Mutating a minibinder against a gene product 88 domain-containing protein

The target was a gene product 88 domain-containing protein from Actinomycetes.

Target sequence: MPRNTYRPERMITQNRWLRPHGIHNFSIPALAGKLPDGRRYVTCEQAGVCARACYARTGTFRFPQVLAKHERNLARILDDLEKWTADIIAELRAPKFDGAALRVHDAGDFFSDLYLSTWLEVARATPGTLIYCYTKEISRFERIAVPNAPENFRWIYSYGGREDHLIDPTRHRVADVFPTEEAIAAAGWHTNAATDLDAVLGPSPVGMRQNHIPHIQRLVGDRTFREWQASRPRGRRAVNRSPDDTRPPKSGPP

Starting binder sequence: QPRFMDDEDFIELYRFIAELMQDERRHPPETGMSPEEFEEFMEYLRDRMRMLLEMFIIKLEEEERR

Here is the predicted structure of the unmutated complex.
């Protein structure tokens, strides 16, 4: 039998940052693009200022084969979700995943209700693996994950998105990107510097140091991504605006 | 199925990538990349800009047919 005809490409990988801590990853392409077959995609509709950091990440954006891999992962999900589900569960049944962690999305986000619900099914089928993610899809997670997630599916809401106003740090696990460790400590936040697992298993909220990307550092300054996102004009949800909606919001003094 | 980005989202990301490329070329030692890695990164960013433009043109052509 032809070897490559009957064995799907492995979807779960390890990146250099996560490997020392025993963390595996699954990703789809960030933000937006076009598959080789011409289908367009948007995977991070709720990304805000963080979108710039996603494109500027050298690891994710430097290597054409990394983008191609992520696009193949997305194409499998779009082409045959049931088969993708069976295949990812089969991968996670390998002994190395028992007692291990899987970070869902170094790039990409939970772009649909069905996709999120399917990951919850995957988590139920693989209870020996901690499956965790950062997400900016607060409304989707509150509606679907909060009532339905199994114990081994965990998430952190990350600031820098269009739904930041829905984050309640007294109720949610939260993360924000800070310019320095000193700024994290000054805010009284915990850090994920030792391991990403501190964000999911340790105390919340968690500060993360900004990647060394000089263009982003100059643009953000001394702000966190939460503060950077808040500094932008309100009402930039262009997805739902018609071309003819030029009415100012009804207004009066607050 | 993923949602399509609106026109403003395409334009905003395209402009950001262009500005990122310009700024990185002015400050290449700060990136921590070898010269080969840097040029690969620049070519990757150019490819993303071409893809965004192509998606935008296709979107406009589809709207014209309606």
């Amino acid at each position: 039998m032809p070897r490559n005809t009957y064995r799907p490409e492995r979807m779960i990988t390890q990146n250099r940052w996560l490997r020392p801590h025993g963390i595996h990853n699954f990703s789809i392409p960030a933000l937006a693009g076009k598959l080789p077959d011409g289908r367009r995609y948007v995977t991070c509709e709720q990304a805000g200022v963080c979108a710039r950091a996603c494109y500027a990440r050298t690891g994710t954006f430097r290597f054409p084969q990394v983008l191609a891999k992520h696009e193949r992962n997305l194409a499998r999900i779009l082409d045959d979700l049931e088969k993708w589900t069976a295949d990812i569960i089969a991968e996670l049944r390998a002994p190395k995943f028992d007692g291990a962690a899987l970070r869902v999305h170094d790039a990409g986000d939970f772009f649909s209700d069905l996709y999120l619900s399917t990951w919850l099914e995957v988590a139920r089928a693989t209870p020996g693996t901690l499956i965790y993610c950062y997400t900016k899809e607060i409304s989707r997670f509150e509606r679907i994950a909060v009532p339905n997630a199994p114990e081994n599916f965990r998430w952190i809401y990350s600031y820098g998105g269009r739904e930041d106003h829905l984050i309640d740090p007294t109720r949610h696990r939260v993360a924000d990107v800070f310019p320095t460790e000193e700024a994290i400590a000054a805010a009284g936040w915990h850090t994920n510097a030792a391991t990403d697992l501190d964000a999911v298993l340790g105390p919340s909220p968690v500060g993360m140091r900004q990647n060394h990307i000089p263009h982003i550092q100059r643009l953000v300054g001394d702000r966190t991504f939460r503060e950077w996102q808040a500094s932008r004009p309100r009402g930039r949800r262009a997805v739902n605006r018609s071309p003819d909606d030029t009415r100012p919001p009804k207004s009066g003094p607050p | 199925q993923p949602r399509f980005m609106d026109d403003e989202d395409f334009i905003e990301l395209y402009r950001f990538i262009a500005e990122l490329m310009q700024d990185e070329r002015r400050h290449p030692p700060e990136t921590g990349m070898s010269p080969e890695e840097f040029e690969e990164f620049m070519e990757y960013l150019r490819d993303r800009m071409r893809m965004l433009l192509e998606m935008f043109i296709i979107k406009l052509e589809e709207e014209e047919r309606r």

All structures and binding effects here were model predictions, so experiments might show something different.

Round 1 made F4W, D6S and I17V in the starting binder, the first parent. Predicted affinity was about unchanged, and the parent was kept. In the binder's N-terminal loop, W4 rested against target V42, which F4 had only grazed, while S6 lost a faint contact with target A238. In helix 1, V17 met target Y55 as I17 had. The binder shifted on the target, with no net benefit.

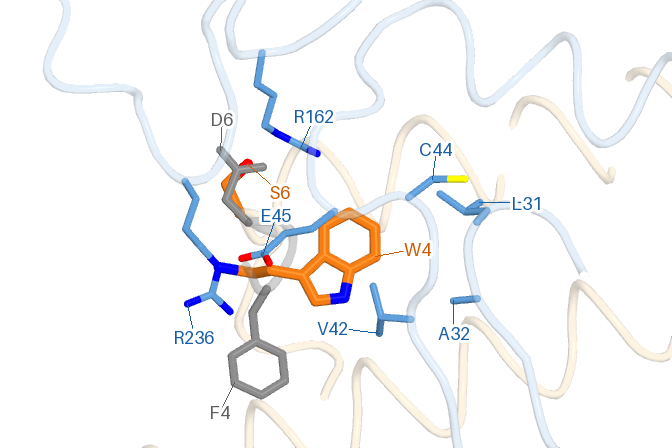
F4W and D6S near target V42, E45 and R162, with the old binder overlaid on the new pose; old side chains are gray, new ones orange and target residues blue. Here and below, any dashes link polar atoms that lie close in one sampled model; some don't hold up in repeat predictions, and the text doesn't count them.

Round 2 tried R3F, F4N and F16E. The computed outcome against the parent was a loss. Binder R3 had sat near the like charge of target R237, F4 had brushed target V42, and F16 in helix 1 had lain against target R52, H215, I216 and L219. The variant could not be placed reliably, so its contacts offered no explanation.

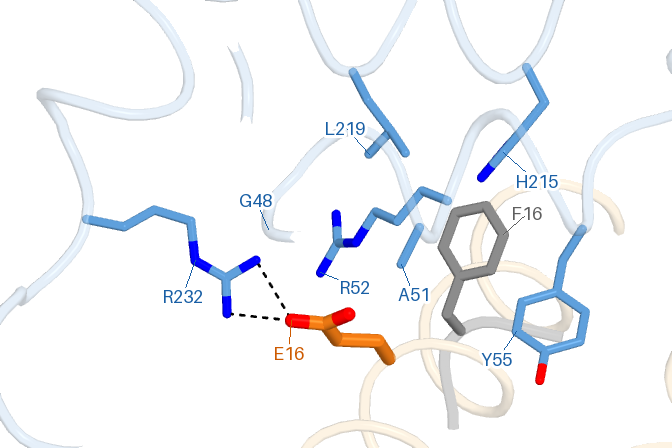
F16E among target R52, Y55, H215, L219 and R232.

Round 3 combined D6S, D9R and E40Q. Modelled binding worsened. The original residues had made only marginal contacts: D6 with target A238, D9 in helix 1 with target R162, and E40 in helix 2 with target R62 and F63. Removing acidic residues near an arginine-rich surface may have weakened the attraction, but with no trustworthy pose that remained a guess.

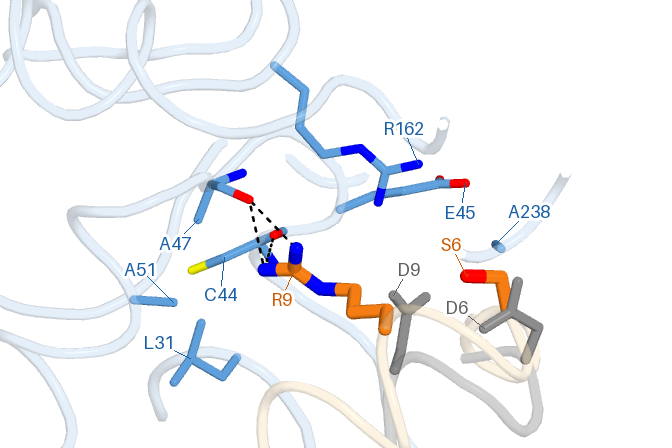
D9R and D6S near target C44, E45, R162 and A238.

Round 4 introduced P2V, F16E and Y44F, which together were predicted to make binding weaker. Binder P2 had no lasting contact, whereas Y44 in helix 2 had leaned on target R62 and L67, and the F16 ring was again removed. The complex was too uncertain to interpret. F16E was shared with round 2, but neither round tested it alone.

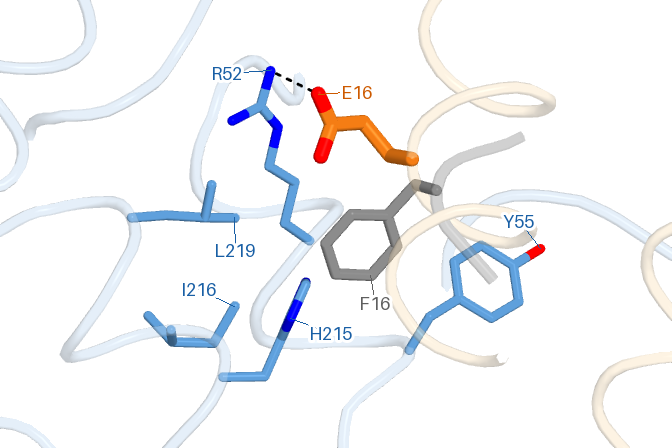
F16E beside target R52, Y55, H215, I216 and L219.

Round 5 made the single mutation E24Y. Predicted affinity improved, and the variant became the parent. E24 in helix 1 had hardly reached target H215. In a shifted pose, Y24 hydrogen-bonded to the backbone of target A56 and packed against target T58. Tyrosine probably suited this spot because its ring offered more packing surface than glutamate while its hydroxyl could still find a polar partner.

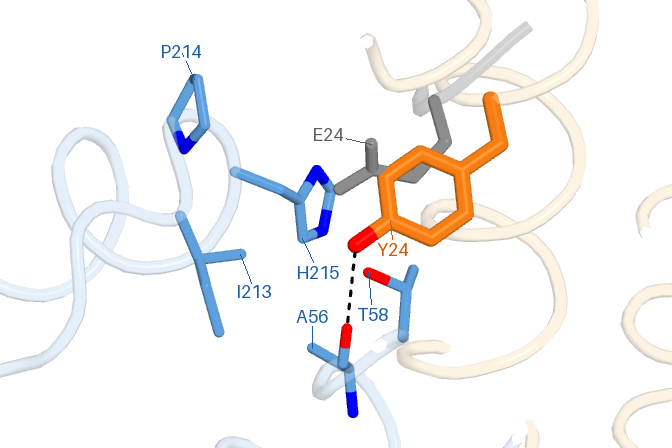
E24Y with target A56, T58 and H215.

Round 6 applied Y24F, P29H and K59Q. Relative to the new parent, the computed result was a gain, and all were carried forward. Lacking the hydroxyl, F24 gave up the hydrogen bond and lay against target A56 and H215. In the loop between the helices, H29 lost the proline's contact with target T58, and position 59 in helix 2 stayed off the interface. The pose moved, bringing binder L20 onto target Y55 and L219, while binder F16 exchanged target H215 for W228. Better nonpolar packing along helix 1 may have explained the gain, though no one mutation could be credited.

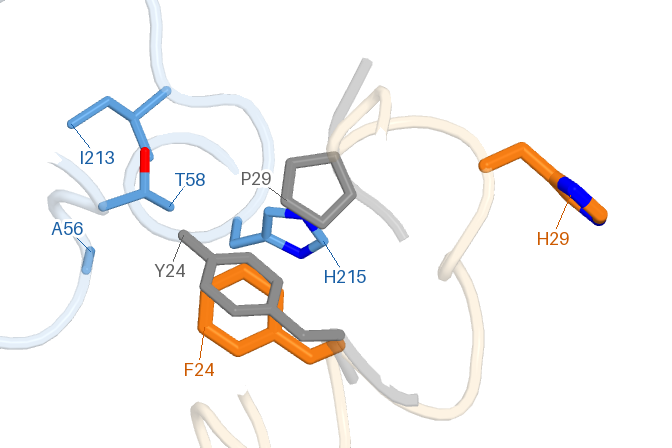
Y24F and P29H near target A56, T58, I213 and H215.

Round 7 tested D9R, F16E and M51I. Modelled binding improved, and this became the parent. D9 had by now formed salt bridges with target R162 and R232. R9 instead hydrogen-bonded to the backbone of target A47 and lay along R162 despite their like charges. E16 gave up the ring's packing with target I216, L219 and W228, but stayed against target R52, adding a backbone hydrogen bond to it and salt bridges with R52 and R232. I51 in helix 2 kept the methionine's contacts with target G33 and K34. Binder E19 also replaced E12 as a salt-bridge partner of target R52.

D9R and F16E had each appeared in losing combinations on an earlier parent. They may have complemented each other here, with E16 taking over target R232 from D9, although the intervening mutations or M51I could also have mattered.

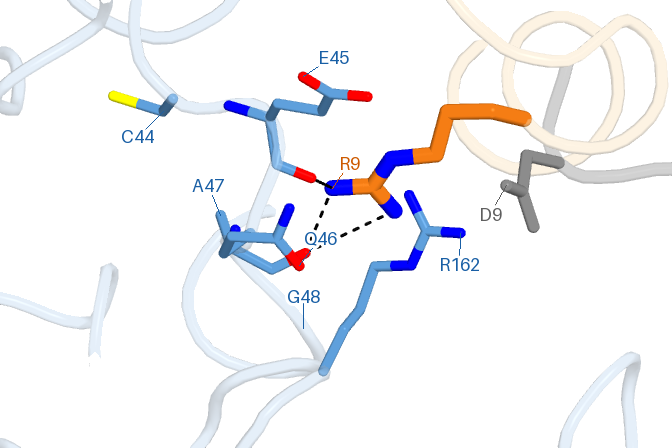
D9R near target E45, A47 and R162, with the old binder overlaid on the new pose.

Round 8 added I17F, L45V and R48A, and binding was expected to be far weaker. Binder I17 had packed against target Y55, and L45 and R48 in helix 2 had lightly touched the same ring, with R48 also skimming target A32, G33, Y41 and L67. No dependable pose emerged. Enlarging one side chain while shortening the others may have spoiled the fit around Y55.

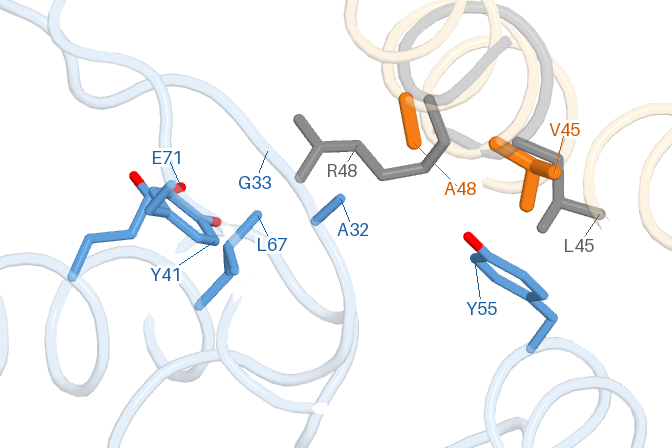
R48A and L45V near target A32, Y41, Y55 and L67, with the variant overlaid on the parent's pose.

Round 9 made R3F, M5A and F24Y. Predicted affinity rose, and the variant became the parent. R3 had held no steady contact, whereas F3 settled onto target R40 and V42. A5 lost the methionine's packing with V42 but made a backbone hydrogen bond to target E45, and Y24 restored the bond to the backbone of target A56. Binder R9 gained a bond to the backbone of target C44, while binder F4 left target R40 and D6 lost its salt bridge with target R162. The N-terminal loop seemed better seated, but its effect could not be separated from that of Y24.

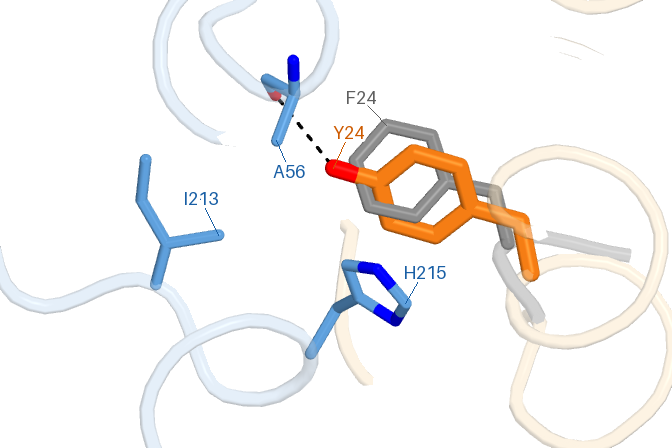
F24Y beside target A56, I213 and H215.

Round 10 tried P2I, T31S and R66Q. The computed outcome was a loss relative to the parent. None of these loop positions engaged the target steadily before or after, so direct contacts did not explain it. The cost may have been indirect: binder F3 left target V42 and binder M33 left target T58 and F61, although binder M55 gained target Y41.

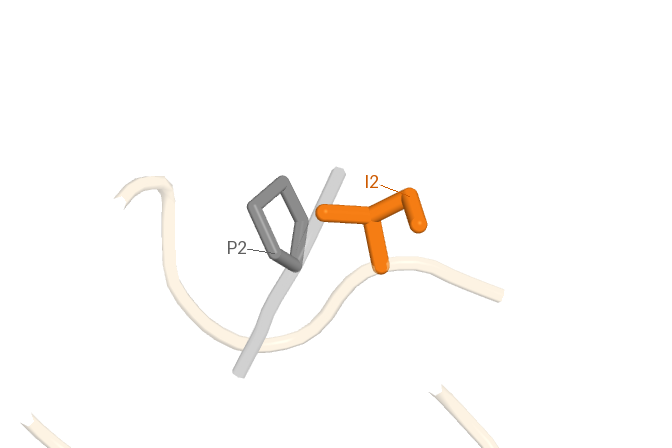
P2I, with no target residue near enough to be drawn.

Round 11 combined P2I, F10Y and I58D. Modelled binding worsened sharply. I2 only brushed target N240, and Y10 in helix 1 reached target V42, where F10 had made no lasting contact. In helix 2, D58 replaced the isoleucine's packing against target R40 with a salt bridge. The pose shifted, binder F3 came off target R40 and V42, and binder R9 lost its bond to target C44. New salt bridges, including binder R9 with target E45, apparently did not make up for those losses.

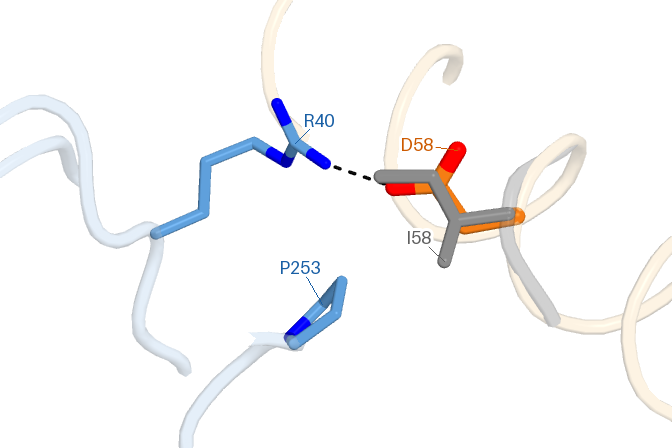
I58D near target R40 and P253, with the old binder overlaid on the new pose.

Round 12 introduced Q1N, F10Y and E37Q, which were predicted to weaken binding. Position 1 stayed free of the target, and position 37 in helix 2 still only grazed target F61. Y10 packed against target V42 and E45 and hydrogen-bonded to E45. As in round 11, the binder moved, its F3 lost target R40 and V42, and its R9 lost target C44. The repetition suggested that Y10 displaced the N-terminal loop, though F10Y was not tested alone.

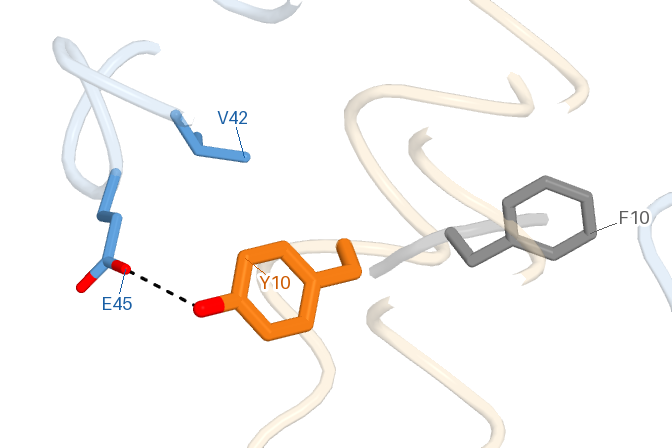
F10Y with target V42 and E45.

Round 13 made E8K, E12R and D23P, all in helix 1. Predicted affinity was greatly reduced. E8 had rested on target G235, and E12 had lightly touched target R162 and R232. D23 had packed against and hydrogen-bonded to target H215 while forming a salt bridge with target R218. The variant's placement was unreliable. Added positive charge near target arginines, loss of the D23 contacts and proline's tendency to disrupt a helix were all plausible causes.

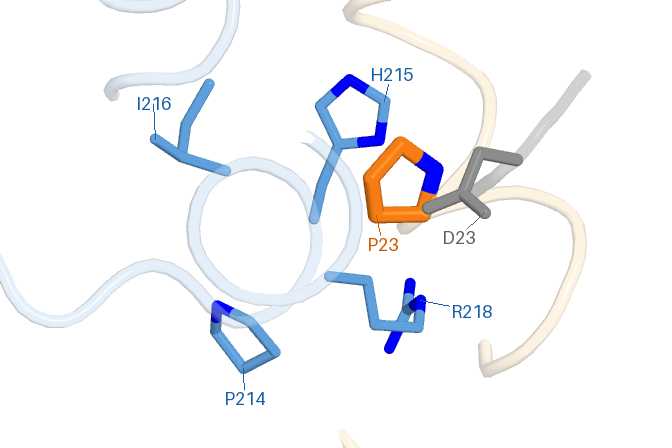
D23P near target P214, H215 and R218, with the variant overlaid on the parent's pose.

Round 14 tested Y44F alone. Against the parent, the computed outcome was a wash, and the mutation was not kept. Y44 had hydrogen-bonded to target T60 and packed against target F61, while F44 packed against both. The hydroxyl therefore seemed dispensable, perhaps because the ring's added contact offset its loss.

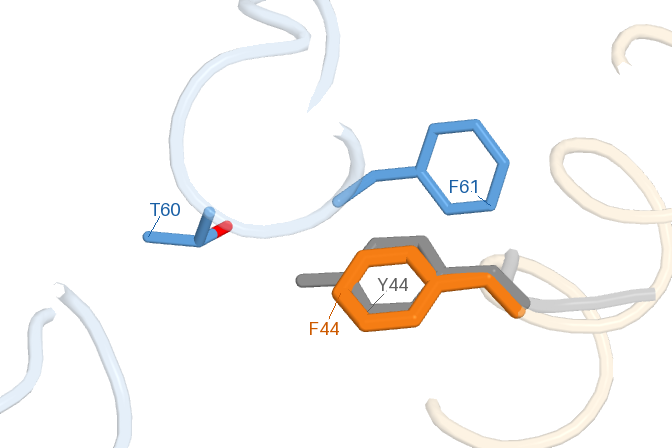
Y44F beside target T60 and F61.

Round 15 applied A5T, F41W and I58Y. Modelled binding declined. T5 still hydrogen-bonded to target E45 and added packing there. In helix 2, however, F41 had sat against target T58 and F61, whereas W41 only skimmed target Y55 and T58. Y58 lost the isoleucine's contact with target R40. The larger aromatics seemed to fit less well than the residues they replaced.

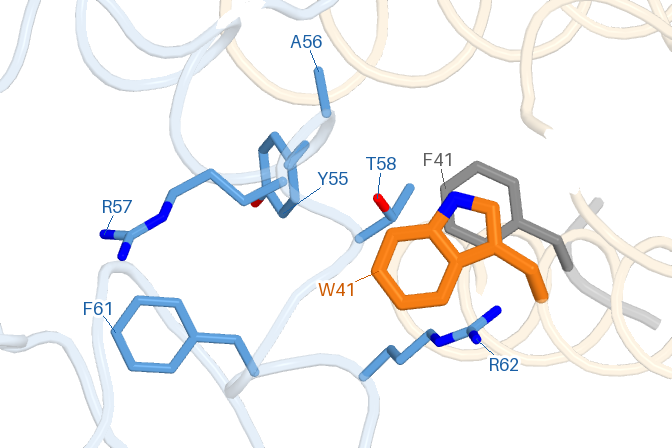
F41W among target Y55, T58, F61 and R62.

Round 16 added R9M, D23Y and Y44W, and binding was expected to be much weaker. M9 stayed against target E45 and R162 but lost the arginine's hydrogen bonds to the backbone of target C44, E45 and A47. Y23 still lay on target H215 but no longer bonded to it, and a hydrogen bond replaced the salt bridge with target R218. W44 packed against target T60 and F61 without the tyrosine's hydrogen bond. In the shifted pose, binder H27 left target R218 and binder E30 lost its packing with target P214. Losing polar anchors at both ends of helix 1 was a likely cause.

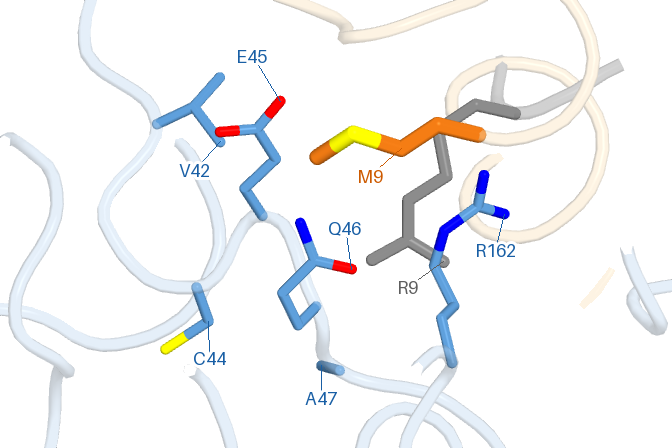
R9M near target C44, E45, A47 and R162.

Round 17 made the single mutation M55H. Predicted affinity fell steeply. M55 in helix 2 had packed against target A32 and R40. H55 packed against target G33 and R40 and hydrogen-bonded to the backbone of target G33 and Y41, so the contacts alone did not explain the drop. A rigid polar ring may have paid more for shedding water than it recovered in a site that suited flexible, nonpolar methionine.

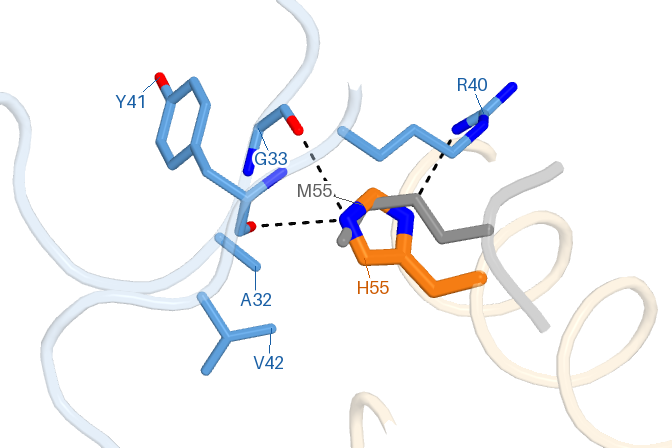
M55H with target A32, G33, R40 and Y41.

The best design overall came from round 9 and was predicted to bind far better than the start, with a confidently modelled interface. It carried R3F, M5A, D9R, F16E, E24Y, P29H, M51I and K59Q.

Final binder sequence: QPFFADDERFIELYREIAELMQDYRRHPHETGMSPEEFEEFMEYLRDRMRILLEMFIIQLEEEERR

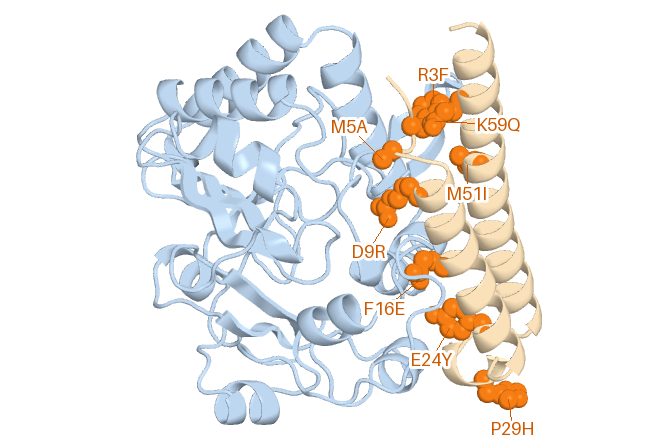
The whole final complex, with the target pale blue, the binder pale orange and side chains that differ from the start as orange spheres.

The predictions favored a binder that met this target's basic residues with well-placed acids: E16 and E19 at target R52, E16 also at target R232, D23 and E30 at target R218, and E54 at target K34 and R40. Hydrogen bonds involving backbone atoms complemented these, from binder R9 to target C44, E45 and A47, from binder A5 to target E45, and from binder Y24 to target A56. Tyrosine in place of glutamate at 24 was the only gain isolated by a single mutation. R9 and E16 were favored only in a combination that included both.

For packing, the predictions favored an aromatic at binder position 3 against target R40 and V42, aliphatic residues at 17 and 20 against target Y55, and binder M33 and F41 against target T58 and F61. Position 44 accepted tyrosine or phenylalanine, and nonpolar binder I51, M55 and I58 covered target A32 to K34 and R40.

The clearest thing to avoid was histidine at binder position 55. With less certainty, since they came in groups, the predictions also disfavored tyrosine at 10, tryptophan at 41, aspartate or tyrosine at 58, positive charges at 8 and 12, replacing R9 or D23, and reshaping several side chains around target Y55 at once. New hydrogen bonds and salt bridges often accompanied weaker predicted binding when established packing was lost.